A binder for this site on the DarT domain-containing protein from Hymenobacter had to cover nonpolar strand and loop residues while accommodating the polar side chains and backbone groups around them. All structures and binding outcomes described here were computed, and none was measured.

Target sequence: MLQPIPTRIYRITHLDNLLTTLQYGLFCRNHSAPPVTNYRNIGDADLTSRRGNRVVPVPPGGVLNDYVPFYLGPRGPMLFRISKHSPQADIIYLVSHVQHLQQLDIPFVFTAGHAYDILTTDDQYYTDPADLASLEWADIYAKPMWKSTIQNPHLQRHKQAELLVHNFVPVNALVGIGVFTEHIRTQVEQMVYQAGLILPVAVVKDWYYE

Starting binder, a 73-residue miniprotein: MRKFEFSREQLRYYLFAVEIFKEQGKSVDEYLDYVYYFVNGGKFDPNSKEDIEDKERFKKKLLRLLEELKKEL

Co-folded model of the target and the binder:
């Protein structure tokens, strides 16, 4: 599988955070001036990453919690873990793509794989968008599961390829919203309308676990 | 002859939706019929040759512009 164009990037969040996100955009966990202090799950509809204090060894540096992370593919390990404790209907996808970030002059860095392997190889961070073509896109989009097998021993690592935007992602960087059900689509469309935004909402059951 | 114009923001909107329909094996043609209906103020007479031709011109232009947008990416 070749690099998809547009090259989508995927961030899951809890539905309860949507109106705040549509109003203020997406802030990294370490942001110095976060939106409202009563954010229901600051750092957390997406689950808190314990790896957040790991150093980012490429410009602009800092630690992972200084970045807004997106996955380079849907239906990854994070969603699987969340789905064990929360209804998938309450989890939505905020979607952007690489080409839109470039059009907006929003710089990013990315990884070919997953945080567990970063401890064993320090050169897993990339800054040149041309290197996106070298990622394992068949694994990034693989279904039905994310866990590695004897036949595909690196699947879990590749499913966790990430794109990282330093500090902040403005709401106009979003290109769409993915949801689990028609009922949630109707709710989310009303929230988008309330925010005064033009943003498509689609039911994307294949981005979720059945 | 009616002119159809689309902003870049509108094209990005439709591109996301069209690509999702393709991935799901859903009819892009039916989606574009629905888009025309909304853009035309909820008006379409399936027995009107003029309405049918206007819709087909709309759908053809939108698809062309989406292909052009995608090639620029």
């Amino acid at each position: 599988m070749l690099q998809p164009i547009p090259t989508r990037i995927y961030r899951i969040t809890h539905l309860d955070n949507l109106l705040t996100t549509l109003q203020y955009g997406l802030f990294c966990r370490n942001h110095s001036a976060p939106p409202v202090t009563n954010y229901r799950n600051i750092g957390d509809a997406d689950l808190t990453s314990r790896r957040g204090n790991r150093v980012v060894p490429v410009p602009p540096g800092g630690v992972l919690n200084d970045y807004v992370p997106f996955y380079l593919g849907p239906r990854g390990p994070m969603l699987f873990r969340i789905s064990k404790h929360s209804p998938q209907a309450d989890i939505i996808y905020l979607v952007s793509h690489v080409q839109h970030l470039q059009q907006l002059d929003i710089p990013f860095v990315f990884t070919a794989g997953h945080a567990y392997d970063i401890l064993t190889t320090d050169d897993q961070y990339y800054t040149d968008p041309a290197d996106l073509a070298s990622l394992e896109w068949a694994d990034i989009y693989a279904k039905p599961m994310w866990k590695s097998t004897i036949q595909n021993p690196h699947l879990q690592r590749h499913k966790q390829a990430e794109l990282l935007v330093h500090n902040f992602v403005p709401v106009n960087a979003l290109v769409g919203i993915g949801v689990f059900t028609e009922h949630i689509r109707t709710q989310v469309e009303q929230m988008v309308y309330q925010a005064g935004l033009i943003l498509p909402v689609a039911v994307v059951k294949d981005w979720y676990y059945e | 002859m009616r002119k159809f114009e689309f902003s870049r923001e509108q094209l990005r909107y439709y591109l996301f939706a069209v690509e999702i329909f393709k991935e799901q094996g859903k009819s892009v043609d039916e989606y574009l019929d629905y888009v025309y209906y909304f853009v035309n103020g909820g008006k379409f007479d399936p027995n009107s040759k003029e309405d049918i031709e206007d819709k087909e011109r709309f759908k053809k232009k939108l698809l062309r512009l989406l292909e052009e947008l995608k090639k620029e990416l």

The binder's first helix supplied most of the starting interface, with its C-terminal Leu73 also reaching the target. All mutations were in the binder, and each candidate was built from and compared with the current lead, initially the starting design.

Candidate 1 combined Glu23Ala and Leu73Ala, and predicted binding fell sharply. Glu23, in the first helix, had formed a salt bridge with target Arg8, while Leu73 had rested against target Pro6 and Gln99. Alanine offered neither the charge nor the reach, and the complex could not be modelled reliably.

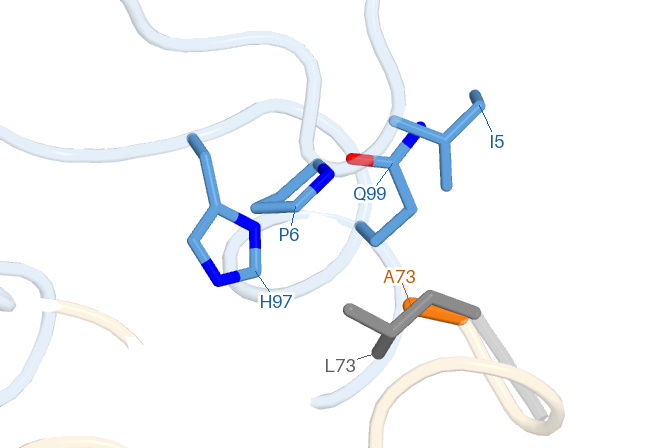
Leu73Ala is overlaid on the earlier pose near target Pro6 and Gln99, with the old side chain gray, the new one orange and target residues blue. These views use one predicted model apiece and draw its polar contacts as dashes; some don't hold up in repeat predictions, and the text doesn't count them.

Candidate 2, Arg12Asp with Phe16His, was a probable severe impairment in the model. On the first helix, Arg12 had contacted target His100 and Val175, and Phe16 had covered target Val95, Val175, Gly176 and Pro200. No dependable binding mode remained. Polar histidine may have suited that nonpolar patch poorly, although the shortening and charge reversal at position 12 could also have contributed.

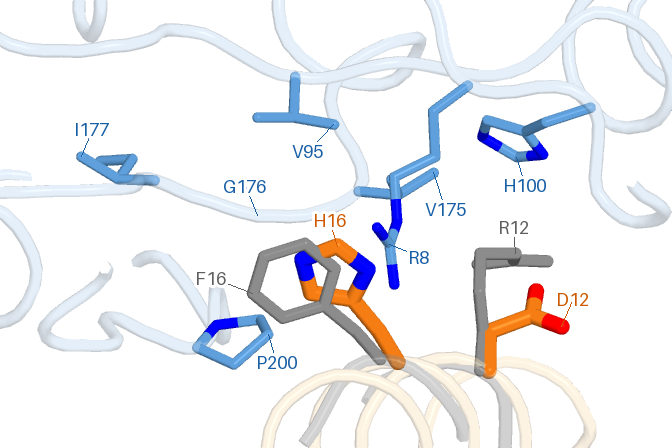
Phe16His and Arg12Asp are overlaid on the earlier pose near target Val95, His100 and Val175.

Candidate 3, Glu23Asp with Leu73Gln, looked like a large step backward in predicted binding. Its placement on the target was uncertain. Aspartate kept the charge but may have been too short to reach target Arg8, while glutamine put a polar group beside target Pro6.

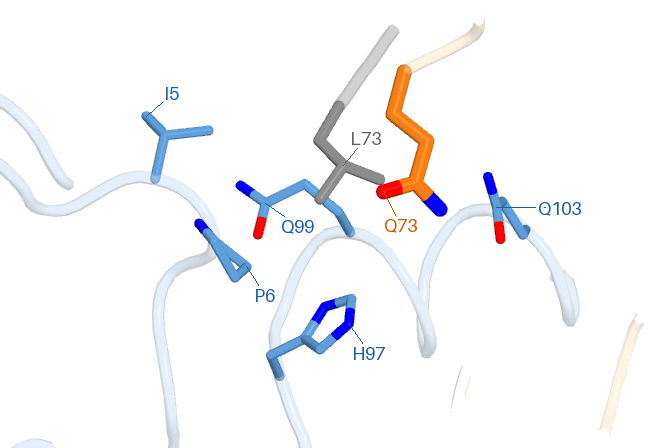
Leu73Gln is shown near target Pro6 and Gln99.

For candidate 4, Glu9Asp with Phe16Ala, the predicted affinity declined steeply. Glu9, early in the first helix, had touched target Ile198, and aspartate shortened it. Alanine removed the whole ring at position 16, plausibly leaving the patch around target Val95 uncovered. No credible complex emerged.

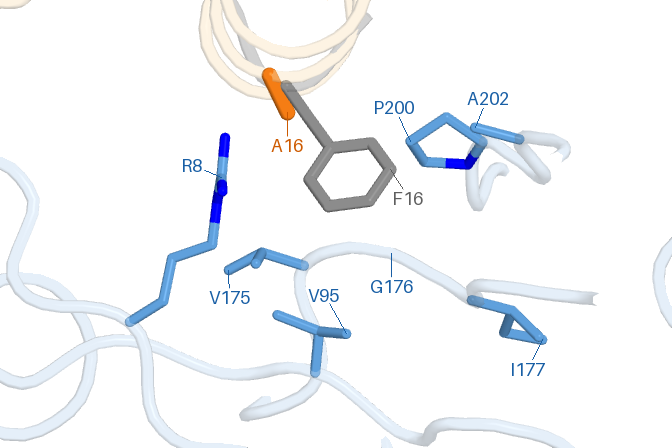
Phe16Ala is overlaid on the earlier pose near target Val95, Val175 and Gly176.

Candidate 5 carried Arg8Gln, Arg12Tyr and Glu19Arg, together predicted to reduce affinity greatly. Binder Arg8 had only grazed target Gln103, and Glu19 had lain at the edge of target Arg8. Arginine at position 19 might have repelled that residue, but the docking was too uncertain to separate the three first-helix mutations.

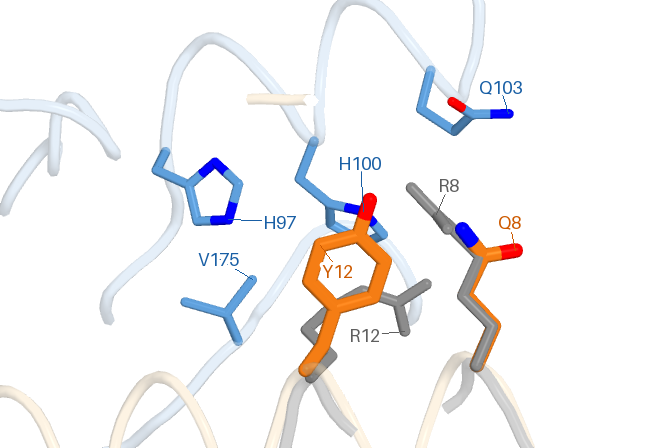
Arg12Tyr and Arg8Gln are overlaid on the earlier pose near target His100 and Gln103.

Candidate 6 paired Arg12Tyr with Tyr13Lys, and predicted binding moved upward. Tyr12 gave up arginine's contact with target Val175, lay along target His97, Gln99, His100 and Gln103, and hydrogen-bonded to the Gln99 backbone. Tyr13 had rested on target Ile198, Leu199 and Pro200; Lys13 contacted target Val175, Leu199 and Pro200 and hydrogen-bonded to the Ile198 backbone. Both new side chains thus offered a nonpolar body and a polar tip, which probably suited this mixed surface. Nearby, binder Glu9 shifted from target Ile198 to His100, and binder Arg8 and Leu15 settled against target Gln103 and Pro6, respectively. This became the current lead.

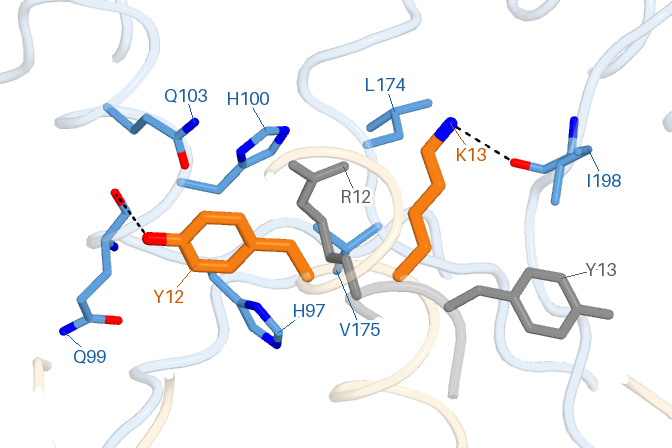
Tyr13Lys and Arg12Tyr are shown with target Gln99, His100, Val175 and Ile198.

Candidate 7, comprising Lys13Glu, Leu15Asp and Phe38Tyr, was modelled as a probable major impairment. Glu13 kept the nonpolar contacts but lost the bond to target Ile198, as expected of a carboxylate that cannot donate to a backbone carbonyl. Asp15 largely withdrew from target Pro6, and Tyr12 lost its backbone bond. Closer contact between second-helix Tyr38 and target Tyr193 and Ile198 did not compensate.

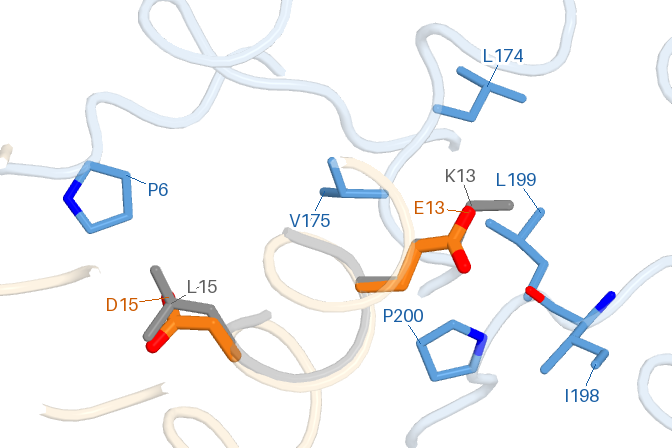
Lys13Glu and Leu15Asp are shown with target Pro6, Val175 and Ile198.

Candidate 8, Lys13Tyr with Leu73Glu, appeared to be a major setback for predicted binding, and no reliable complex was obtained. It removed the lysine that had bonded to target Ile198 and placed a charge where leucine had met target Ile5, Pro6 and Gln99. Either could have been responsible.

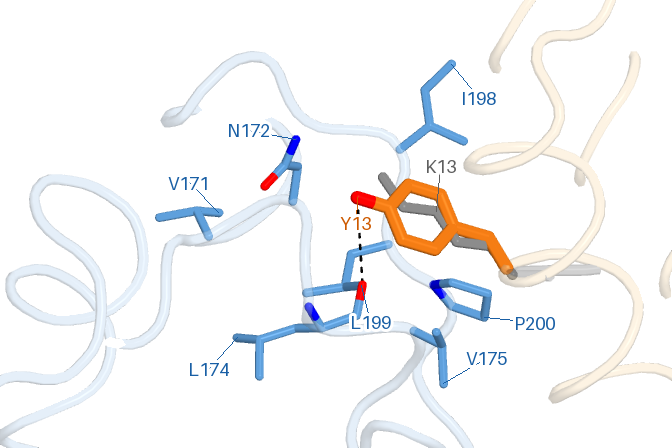
Lys13Tyr is shown near target Val175, Ile198 and Pro200.

With Tyr12Arg and Ala17Leu in candidate 9, the computed affinity dropped substantially. Arg12 hydrogen-bonded to target His100 but lost tyrosine's contacts with target His97 and Gln99. Leu17, on the first helix, added target Ala202 to alanine's contact with Pro200. Lys13 lost its backbone bond, and binder Arg8 and Glu9 also lost contacts, suggesting that the helix sat less well.

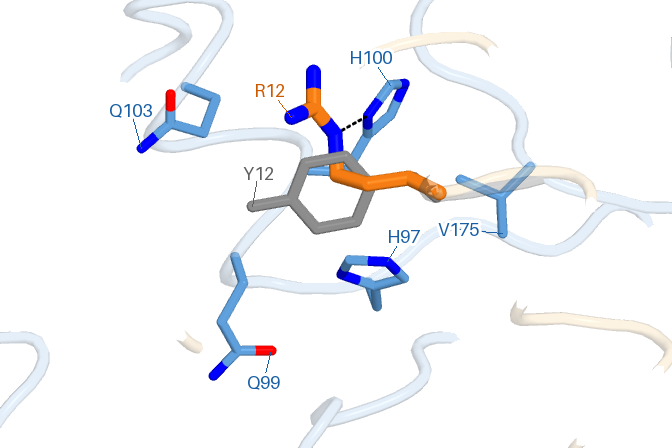
Tyr12Arg is shown with target Gln99, His100 and Gln103.

Candidate 10 introduced Arg8Val, Glu9Leu and Gln24Asn, a strongly affinity-reducing set by prediction. Val8 still touched target Gln103 but lost arginine's hydrogen bond to it. Leu9 stayed on target His100 and exchanged target Asn172 for Leu104. Asn24, at the far end of the first helix, lost glutamine's bond to the target Val203 backbone, probably for lack of reach. Polar anchoring was therefore lost at both ends of the helix.

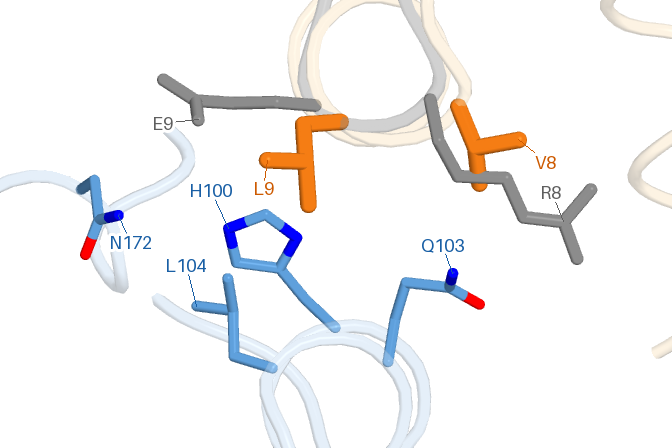
Glu9Leu and Arg8Val are shown with target His100, Gln103, Leu104 and Asn172.

Candidate 11 combined Lys13Arg and Leu73Asn, and predicted binding showed no clear movement. Arg13 retained lysine's nonpolar contacts and bonded to the backbone of target Val171 and Leu174 as well as Ile198. Asn73 kept target Gln99 but lost Ile5 and Pro6. Gains and losses may have cancelled, or both mutations may have been nearly neutral. The current lead was retained.

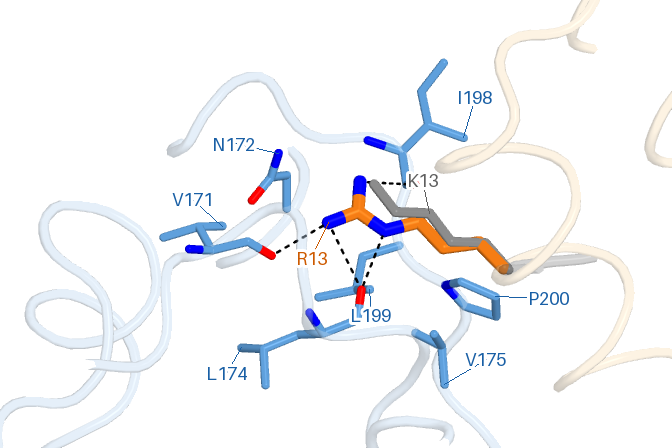
Lys13Arg is shown with target Val171, Leu174 and Ile198.

Candidate 12, with Gln10Ser, Asp33Ser and Phe38Gln, was a probable improvement in the model. Neither first-helix position 10 nor second-helix position 33 had a persistent target contact before or after, and Gln38 lost phenylalanine's marginal contact with target Tyr193. Binder Lys13 and Tyr14 gained packing against target Ile198, while Tyr12, Phe16 and Leu73 lost target His97, Pro200 and Ile5, respectively. These contacts did not readily explain the gain, which may have been indirect. All three mutations were carried forward in the new current lead.

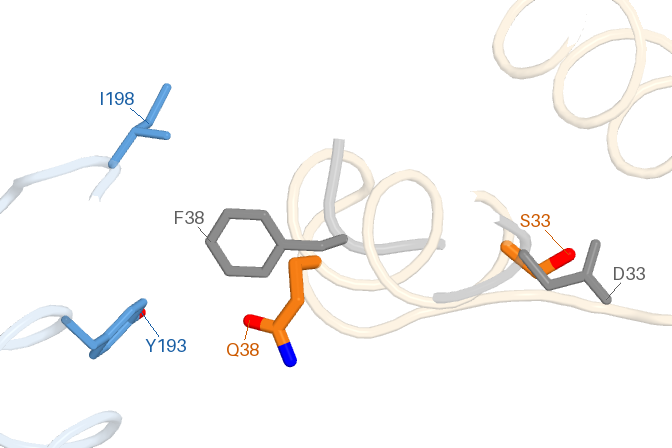
Phe38Gln and Asp33Ser are shown with target Tyr193 and Ile198.

Candidate 13, Phe16Val with Glu19Val, looked far weaker in predicted binding and had no well-defined placement. Phe16 had spanned target Val95, Val175, Gly176 and Trp207, and valine was probably too small to replace it. Glu19 had only brushed target Pro6 and Arg8, but its charge was removed, and both valines may have destabilized the helix.

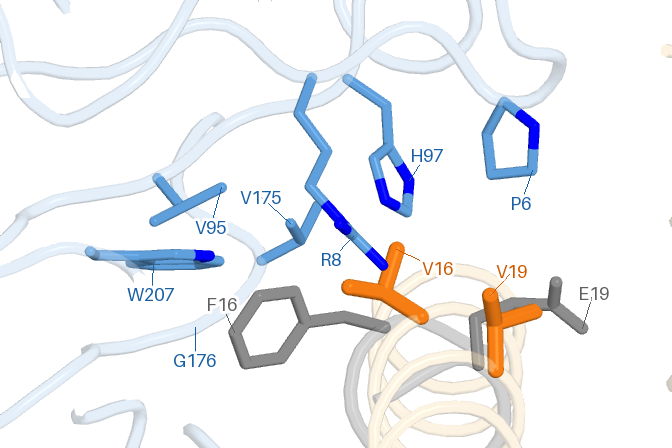
Phe16Val and Glu19Val are overlaid on the earlier pose near target Arg8, Val95 and Trp207.

For candidate 14, carrying Arg8Ile, Phe16Met and Glu19Leu, the predicted affinity fell steeply. Again no trustworthy complex formed. Flexible methionine may not have reproduced the flat ring at position 16, but the charged side chains beside target Gln103 and Arg8 were lost at the same time.

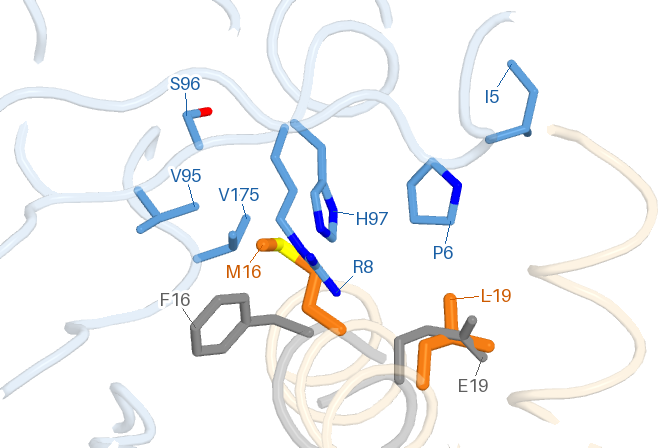
Phe16Met and Glu19Leu are overlaid on the earlier pose near target Pro6, Arg8 and Val95.

Candidate 15 combined Tyr12Arg, Lys13Tyr and Glu19Asp and was predicted to reduce affinity. Arg12 returned to target His100 and Val175, and Tyr13 to target Ile198, Leu199 and Pro200, with both backbone hydrogen bonds lost. Glu9 also lost its bond to target Asn172, while Asp19 remained peripheral. This reversal supported the value of Tyr12 and Lys13 as a pair.

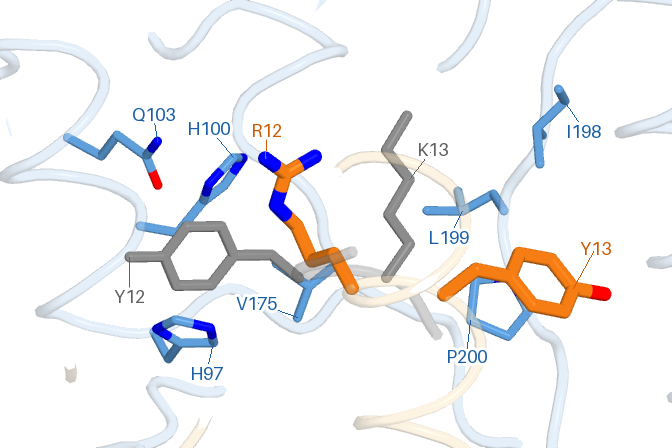
Lys13Tyr and Tyr12Arg are shown with target His100, Val175 and Ile198.

Candidate 12 was the best design overall, with far better predicted binding than the start and a confidently modelled interface. It carried Gln10Ser, Arg12Tyr, Tyr13Lys, Asp33Ser and Phe38Gln.

Final binder: MRKFEFSRESLYKYLFAVEIFKEQGKSVDEYLSYVYYQVNGGKFDPNSKEDIEDKERFKKKLLRLLEELKKEL

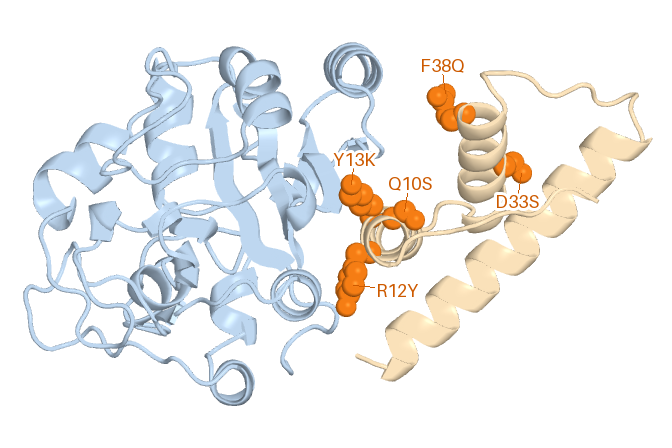
The final complex is shown with the target pale blue, the binder pale orange and side chains differing from the start as orange spheres.

The predictions favored a helix with a nonpolar center and polar anchors. At the center, binder Phe16 covered target Val95, Val175, Gly176 and Trp207, flanked by Leu15, Ala17 and Ile20. Tyrosine suited position 12, bonding to the target Gln99 backbone, and a long cationic donor, lysine or possibly arginine, suited position 13 beside target Ile198. Binder Glu9, Glu23, Gln24 and Tyr34 made polar contacts with target Asn172, Arg8, the Val203 backbone and Glu189, respectively.

The predictions disfavored replacing Phe16, shortening Glu23 or Gln24, placing acids at positions 12, 13 or 15, and making positions 8, 9 or 19 hydrophobic. Because every candidate carried several mutations, these preferences remained inferences from combinations.